The target was a PilT protein domain protein from the Patescibacteria group.

Target sequence: MNFLPRISLRRKMKKVIPDTNVFLRFILNDLPRQADKAEQLFIKAKRGKTELYVPQIVIFEIQFVLDKYYGFSRLEIVGKLKTIISSTYLVVQDRAAFIKALDHYETGKIGFVDAFLIKLAEEEDAQMYSFDKGLSREYVNSV

Starting minibinder: MTRRERRAEARELLRFADRSSPLVEDLIDDYSGGDPALAARLKREWRSVYRKIRRRLEAQIRQ

Predicted structure:
């Protein structure tokens, strides 16, 4: 019977959801001791020793803080968020929609949350047109 | 990922979001430097963003 390949299956890694400050310290490197700690955690993820999950909420918290607390420009925010969203060693919730949302946010005039919701709806099974008539105009024009 | 697994993950993420949102409000208080009007405005803006995200997570639980 074929059994050992299944036991070697998925060694269950520890799943960690770092809070927003961990990502901010890494992105900004404004508190060197904390930035070093964040980097060590990300090195473990790059080596496959831990899974780091990045929920939607964390990405929106980062964007909000970069925008309102630090006052970065839209272009600067896009660049900083890309360092998280594009990192393949992180498990980013809805990564594909966020990548498209960054492009839309960079070139458009809508807020980042709305850019994301439009792109997420484009990926969903039931199509945005049937779920949210309030966003259908933006959905039709965003490709 | 199965539908059941997606719902369980969404519930876990919802709990995480509810614990995480107050940390953003603490940062707002620090940034506002004792300016209550600024703090209140930024918190309202954040809560508006948070409500949109939370509704999305709730919808995933019902999927």
């Amino acid at each position: 019977m074929n059994f050992l390949p299944r036991i070697s299956l998925r060694r269950k890694m520890k799943k960690v959801i770092p809070d927003t400050n961990v990502f901010l310290r890494f992105i900004l490197n404004d508190l060197p001791r904390q930035a070093d700690k964040a980097e060590q955690l990300f090195i473990k993820a790059k080596r496959g020793k831990t899974e780091l999950y990045v929920p939607q909420i964390v990405i929106f918290e980062i964007q909000f803080v970069l925008d309102k607390y630090y006052g970065f420009s839209r272009l600067e925010i896009v660049g900083k968020l890309k360092t998280i969203i594009s990192s393949t060693y992180l498990v980013v919730q809805d990564r594909a929609a966020f990548i498209k949302a960054l492009d839309h946010y960079e070139t458009g005039k809508i807020g980042f949350v709305d850019a994301f919701l439009i792109k997420l709806a484009e990926e969903e099974d039931a199509q945005m047109y049937s779920f949210d008539k309030g966003l259908s105009r933006e959905y039709v024009n965003s490709v | 990922m199965t539908r059941r697994e997606r719902r369980a993950e969404a519930r876990e993420l919802l709990r995480f979001a509810d614990r995480s949102s107050p940390l953003v409000e603490d940062l707002i208080d620090d940034y506002s430097g004792g300016d209550p009007a600024l703090a209140a405005r930024l918190k309202r803006e954040w809560r508006s963003v948070y409500r949109k995200i939370r509704r999305r997570l709730e919808a995933q639980i019902r999927q």

All structures and binding outcomes here were computed predictions, and none was measured.

The first mutant changed binder Phe16 to Tyr and Glu45 to Lys, and was far inferior to the start by the score. Phe16, on helix 1, had nestled against the target's Ile17, Pro55, Ile57 and Val58. Glu45, on helix 2, had lain against target Phe64 and formed a salt bridge with Lys68. The mutant could not be placed reliably on the target. A hydroxyl in a greasy patch or a positive charge facing lysine could each have been responsible.

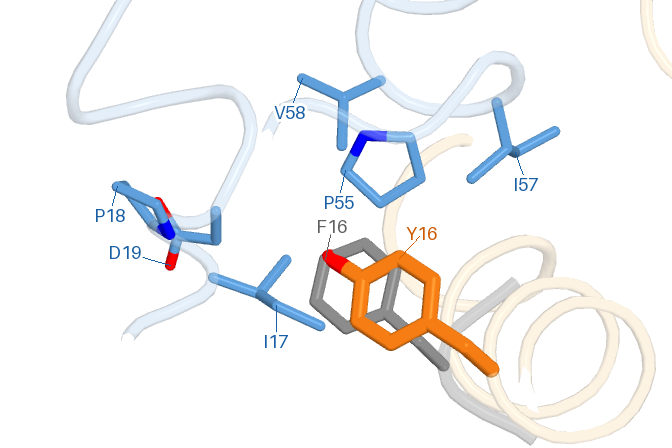
Phe16 to Tyr, with the old side chain gray, the new one orange, and target residues including Ile17, Pro55, Ile57 and Val58 blue. Throughout, dashed lines are the polar contacts of just the one model drawn; the text counts only contacts that most of the models share.

Changing binder Trp46 to Tyr was expected to hurt badly. From helix 2, the tryptophan had spanned target Ile57, Phe60, Glu61 and Phe64, and with tyrosine no convincing complex emerged. A single ring probably covered too little of this largely hydrophobic surface.

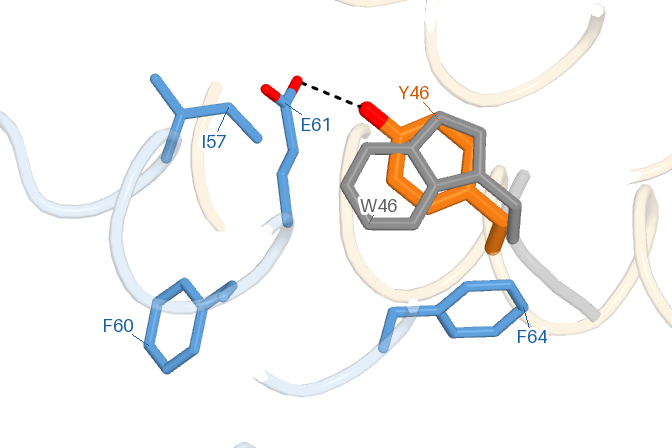
Trp46 to Tyr beside target Ile57, Phe60, Glu61 and Phe64.

Pairing Phe16 to Trp with Ala17 to Tyr made the binder much inferior by the score. Both original residues had touched target Ile57, and the mutant's placement was uncertain. Two larger neighbours may have crowded helix 1 off the surface, though their effects could not be separated.

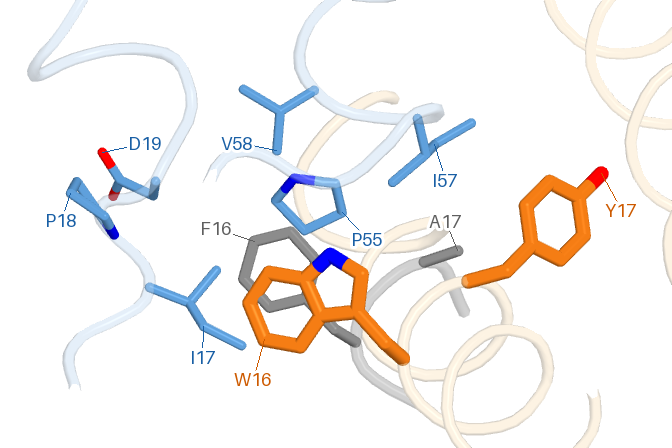
Phe16 to Trp and Ala17 to Tyr near target Ile17, Pro55, Ile57 and Val58.

On its own, binder Glu45 to Tyr was expected to hurt greatly. A ring might in principle have rested on target Phe64, but it could not replace the salt bridge to Lys68. The lack of a dependable binding mode suggested that the charge mattered.

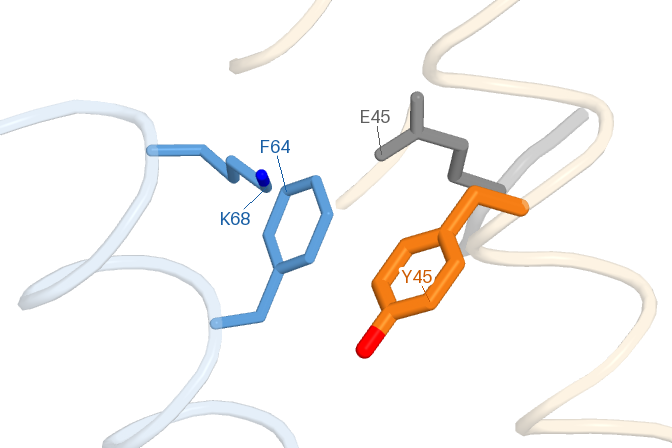
Glu45 to Tyr with target Phe64 and Lys68.

A binder carrying Phe16 to Gly and Lys52 to Glu was far inferior by the score. Glycine removed the ring from the hydrophobic patch and tends to loosen helices. Lys52, on helix 2, had touched target Val113 and paired with Asp114, which glutamate would be likely to repel. Either mutation could explain why the model found no clear fit.

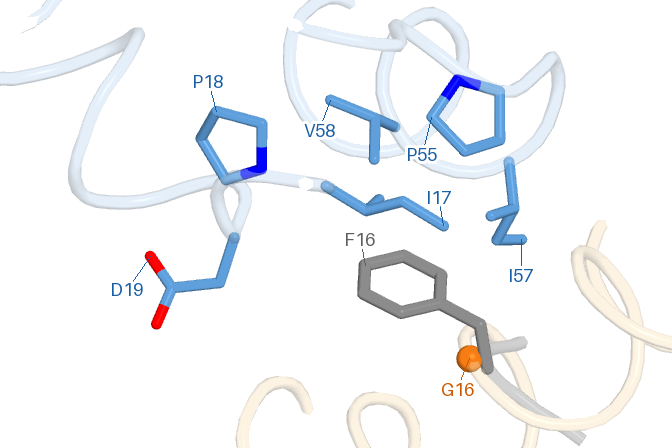
Phe16 to Gly, overlaid on the baseline's pose, near target Ile17, Pro55, Ile57 and Val58.

Binder Ala17 to Trp was expected to hurt severely. Alanine's methyl group had sat against target Ile57, whereas the tryptophan mutant had no trustworthy position. The helix probably passed too close to the target here to admit a large ring.

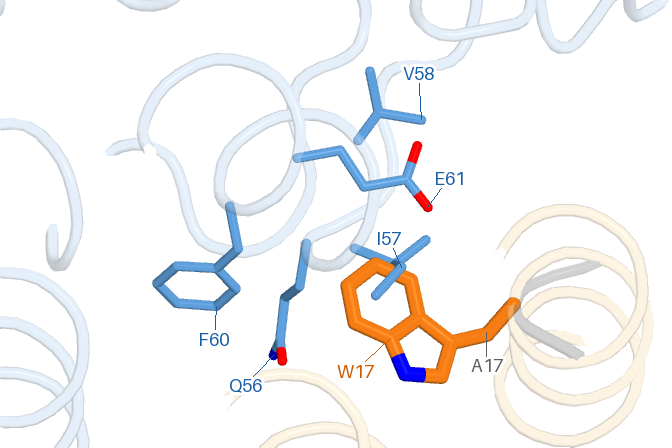
Ala17 to Trp, overlaid on the baseline's pose, with target Gln56, Ile57 and Glu61.

With Leu13 to Asp, on helix 1, the binder was inferior by the score. Leucine had leaned on target Pro55, and aspartate left the arrangement of the complex in doubt. Shielding a charge from water beside that nonpolar ring may have been costly.

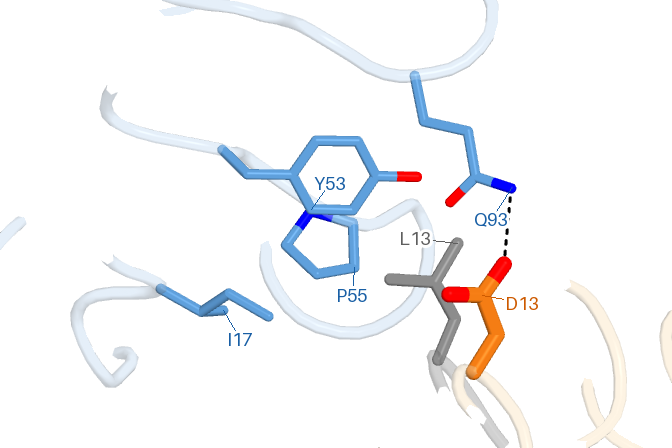
Leu13 to Asp among target Ile17, Tyr53, Pro55 and Gln93.

Binder Asp30 to Glu left the score essentially level. Both acids only grazed target Tyr69 from helix 1, so the extra methylene apparently had little to act on. The starting design remained the baseline.

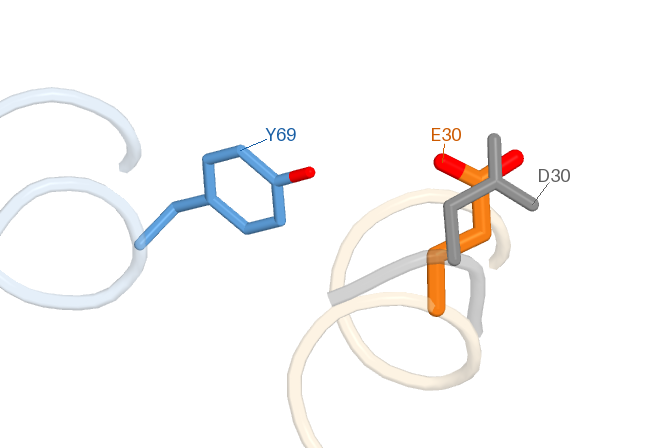
Asp30 to Glu beside target Tyr69.

Changing binder Leu13 to Ala was expected to help, and this mutant became the baseline. Alanine gave up the packing against target Pro55 and just brushed Gln93. Elsewhere, binder Ile53 gained contact with target Phe116, while binder Tyr50 lost contact with target Ile57. A small, helix-friendly residue may have let the binder settle differently, but the contacts offered no clear explanation.

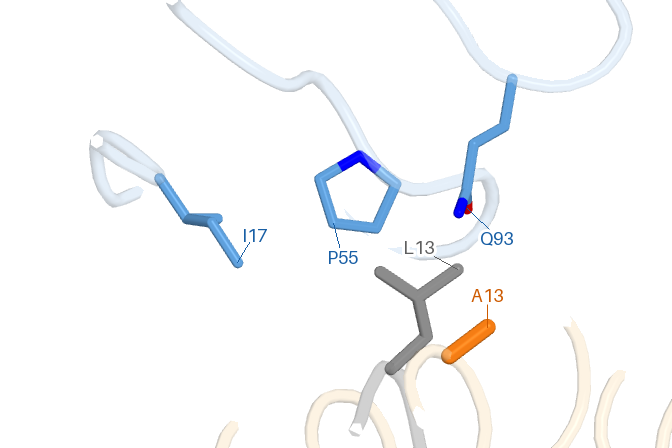
Leu13 to Ala near target Ile17, Pro55 and Gln93.

Adding Glu12 to Asp and Glu45 to Gly gave a binder far inferior to the new baseline by the score. Glu12, on helix 1, had made no consistent contact, while Glu45 had engaged target Phe64 and Lys68. That made glycine the likelier reason for the poorly defined complex, although both replacements favor helices less than glutamate does.

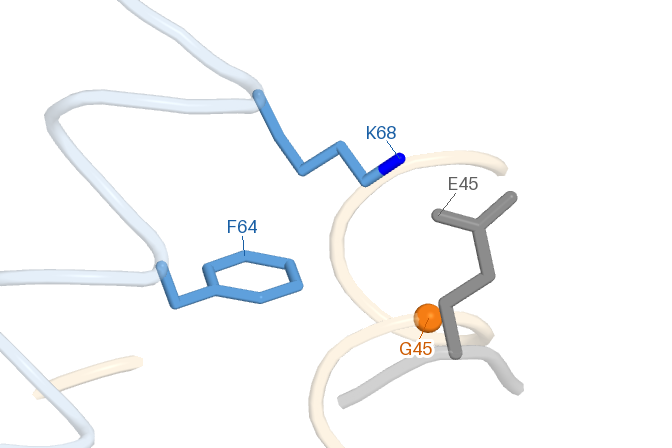
Glu45 to Gly with target Phe64 and Lys68.

Binder Glu45 to Arg was expected to hurt a great deal. It put a positive charge where an acid had paired with target Lys68, and no reliable fit was found. Repulsion may have contributed, but the neutral replacements had also fared poorly, pointing to the missing salt bridge as the shared problem.

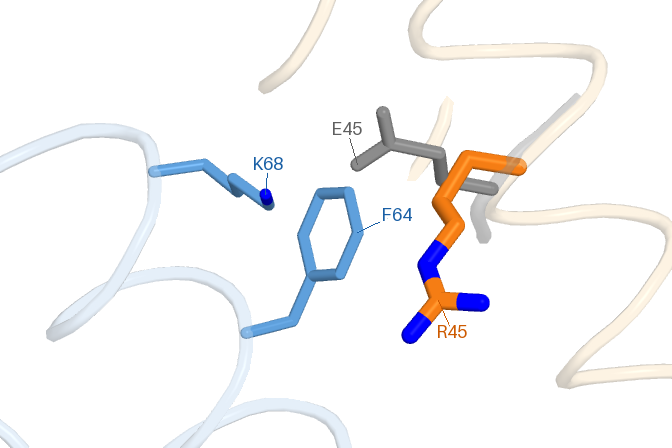
Glu45 to Arg, overlaid on the baseline's pose, beside target Phe64 and Lys68.

The binder with Ala13 to Pro was far inferior by the score. Alanine had only skimmed target Gln93, so there was little contact to lose, yet the binding mode became uncertain. Proline lacks the backbone hydrogen that a helix needs for bonding, and it probably distorted helix 1 about a turn before binder Phe16.

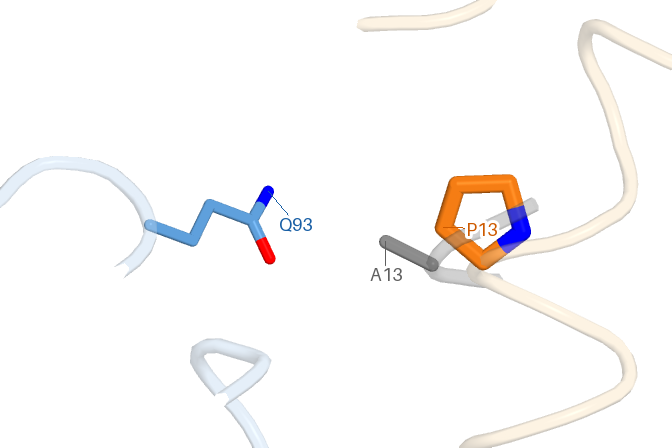
Ala13 to Pro next to target Gln93.

Binder Trp46 to Phe was expected to hurt sharply. Tryptophan's contacts with target Ile57, Phe60, Glu61 and Phe64 gave way to an unresolved interface. Since phenylalanine and tyrosine both fell short, the likely need was for the broad indole group, and tyrosine's hydroxyl was probably not the main issue.

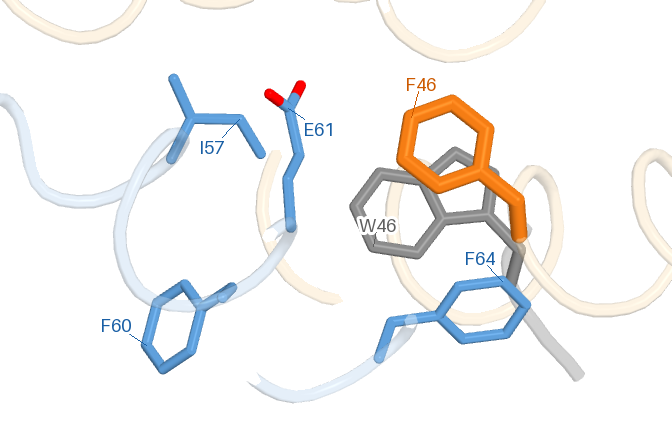
Trp46 to Phe among target Ile57, Phe60, Glu61 and Phe64.

With Tyr31 to Lys, on helix 1, the binder was far superior by the score. Lysine lay against target Tyr69 as tyrosine had, and the neighbouring binder Asp30 gained a hydrogen bond to that same residue. Lysine's flexible carbon chain can rest along an aromatic ring, and it may have left room for the new bond. This mutation joined Ala13 in the baseline.

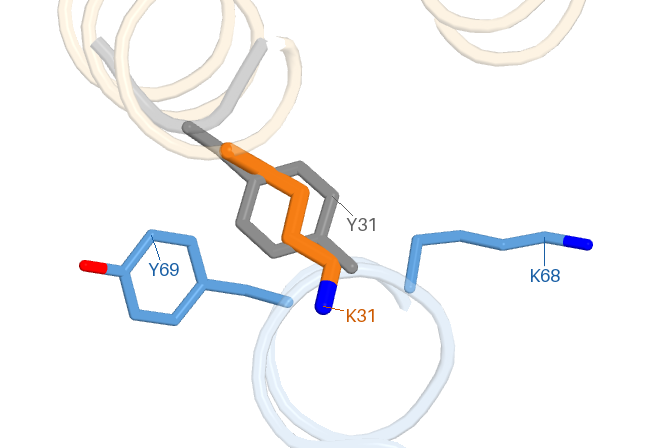
Tyr31 to Lys beside target Lys68 and Tyr69.

Together, binder Arg56 to Asn and Ala59 to Arg, both on helix 2, were expected to help. In the baseline, Arg56 had formed a salt bridge with target Asp94 and touched Leu117 and Leu120. Asn56 kept the contact with target Leu117 and hydrogen bonded to target Gln56. Arg59 reached target Glu124 for a salt bridge, where alanine had had no regular partner.

Other binder residues adjusted too. Arg6 paired with target Asp94, Gln60 hydrogen bonded to target Gln56 and Asp94, and Ile53 lost contact with target Gln56 and Phe116. The richer polar network plausibly outweighed the lost packing. Neither mutation could be credited alone, and both were carried forward.

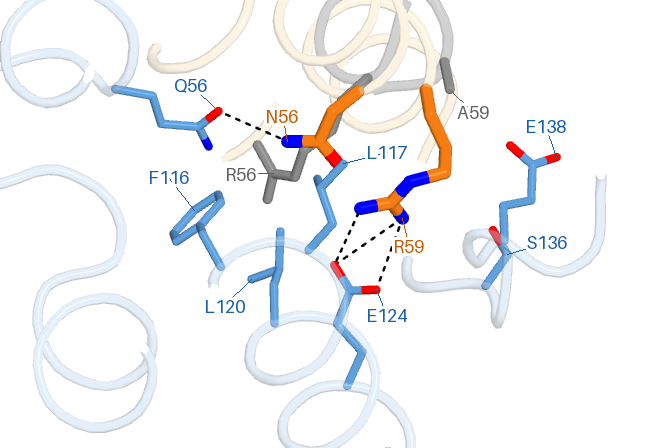
Arg56 to Asn and Ala59 to Arg near target Gln56, Leu117, Leu120 and Glu124.

Binder Ala13 to Thr with Val49 to Gln was expected to make little difference. Threonine packed against target Gln93 and hydrogen bonded to it, where alanine had hardly made contact. On helix 2, valine had touched target Phe60 and Val113, but glutamine kept only Val113. Binder Leu57 gained contact with target Gln56, while binder Asn56 and Gln60 lost their hydrogen bonds to the target. Gains and losses seemed to cancel, and the baseline stayed.

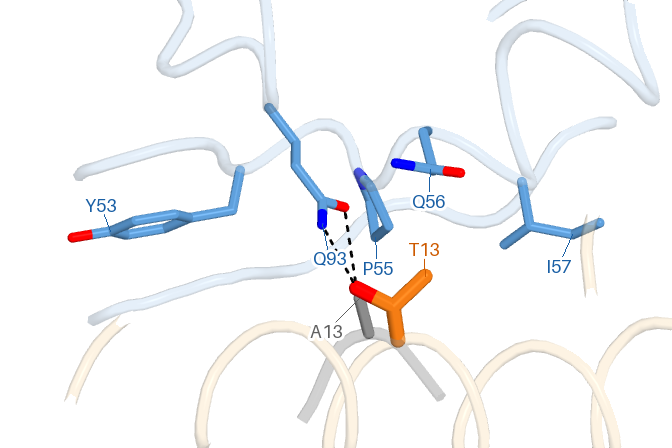
Ala13 to Thr with target Tyr53, Pro55 and Gln93.

Combining Ser20 to Thr and Arg59 to Ala made the binder inferior by the score. On helix 1, threonine formed a hydrogen bond to target Glu61, which serine had only lightly touched in the baseline. Alanine, however, gave up the salt bridge to target Glu124. Binder Asn56 and Gln60 also lost their bonds to target Gln56, and binder Val49 came away from target Phe60. The new bond apparently could not cover these losses.

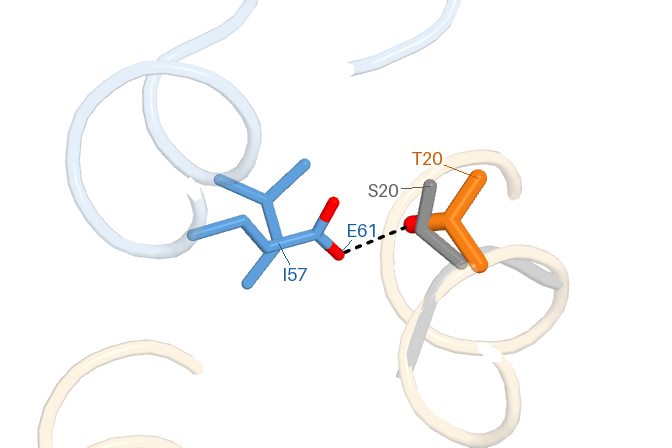
Ser20 to Thr beside target Ile57 and Glu61.

Binder Lys31 to Glu with Trp46 to His was expected to hurt heavily. In the baseline, Lys31 had both rested on target Tyr69 and hydrogen bonded to its backbone, while Trp46 covered the patch around target Phe60 and Phe64. The mutant yielded no credible complex. The smaller, more polar histidine was a natural suspect given the other tryptophan replacements, but the charge reversal may have added to the damage.

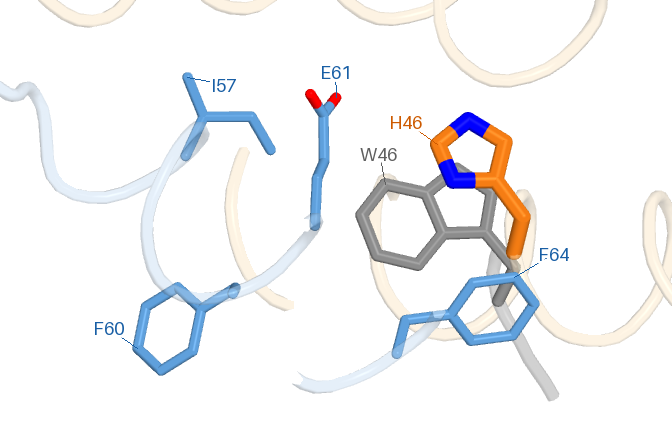
Trp46 to His among target Ile57, Phe60, Glu61 and Phe64.

The best design overall carried Leu13 to Ala, Tyr31 to Lys, Arg56 to Asn and Ala59 to Arg. It was far superior to the start by the score, and its interface was predicted with confidence.

Final minibinder: MTRRERRAEAREALRFADRSSPLVEDLIDDKSGGDPALAARLKREWRSVYRKIRRNLERQIRQ

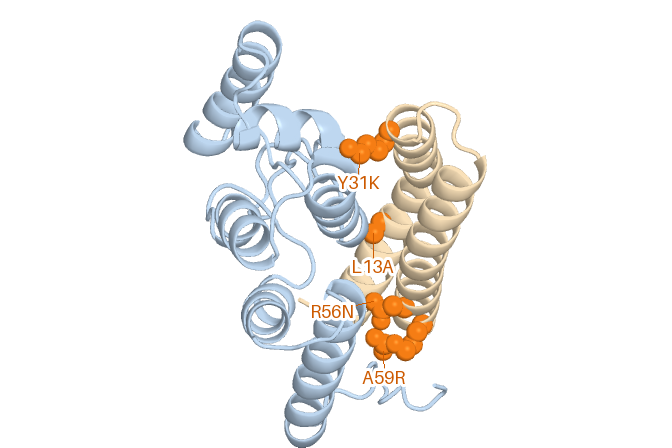
The final complex, with the target pale blue, the binder pale orange and the side chains that differ from the start as orange spheres.

For this target, the predictions favored a closely fitted hydrophobic centre. That meant binder Trp46 across target Ile57, Phe60 and Phe64, binder Phe16 on the patch around target Ile17 and Pro55, and a small alanine at binder position 17. Alanine was also preferred to leucine at binder position 13. Around this centre they favored complementary charges, most clearly binder Glu45 opposite target Lys68. Binder Lys52 opposite target Asp114 and binder Arg59 opposite target Glu124 fitted the same pattern, though these positions, like 16, were only changed alongside others. At the edges, the preferred design set binder Lys31 and Asp30 against target Tyr69, and binder Asn56 and Gln60 in hydrogen bonds with target Gln56.

The binder changes that the predictions argued against were a smaller ring at position 46, losing the acid at 45, a bulky ring at 17, and aspartate or proline at 13.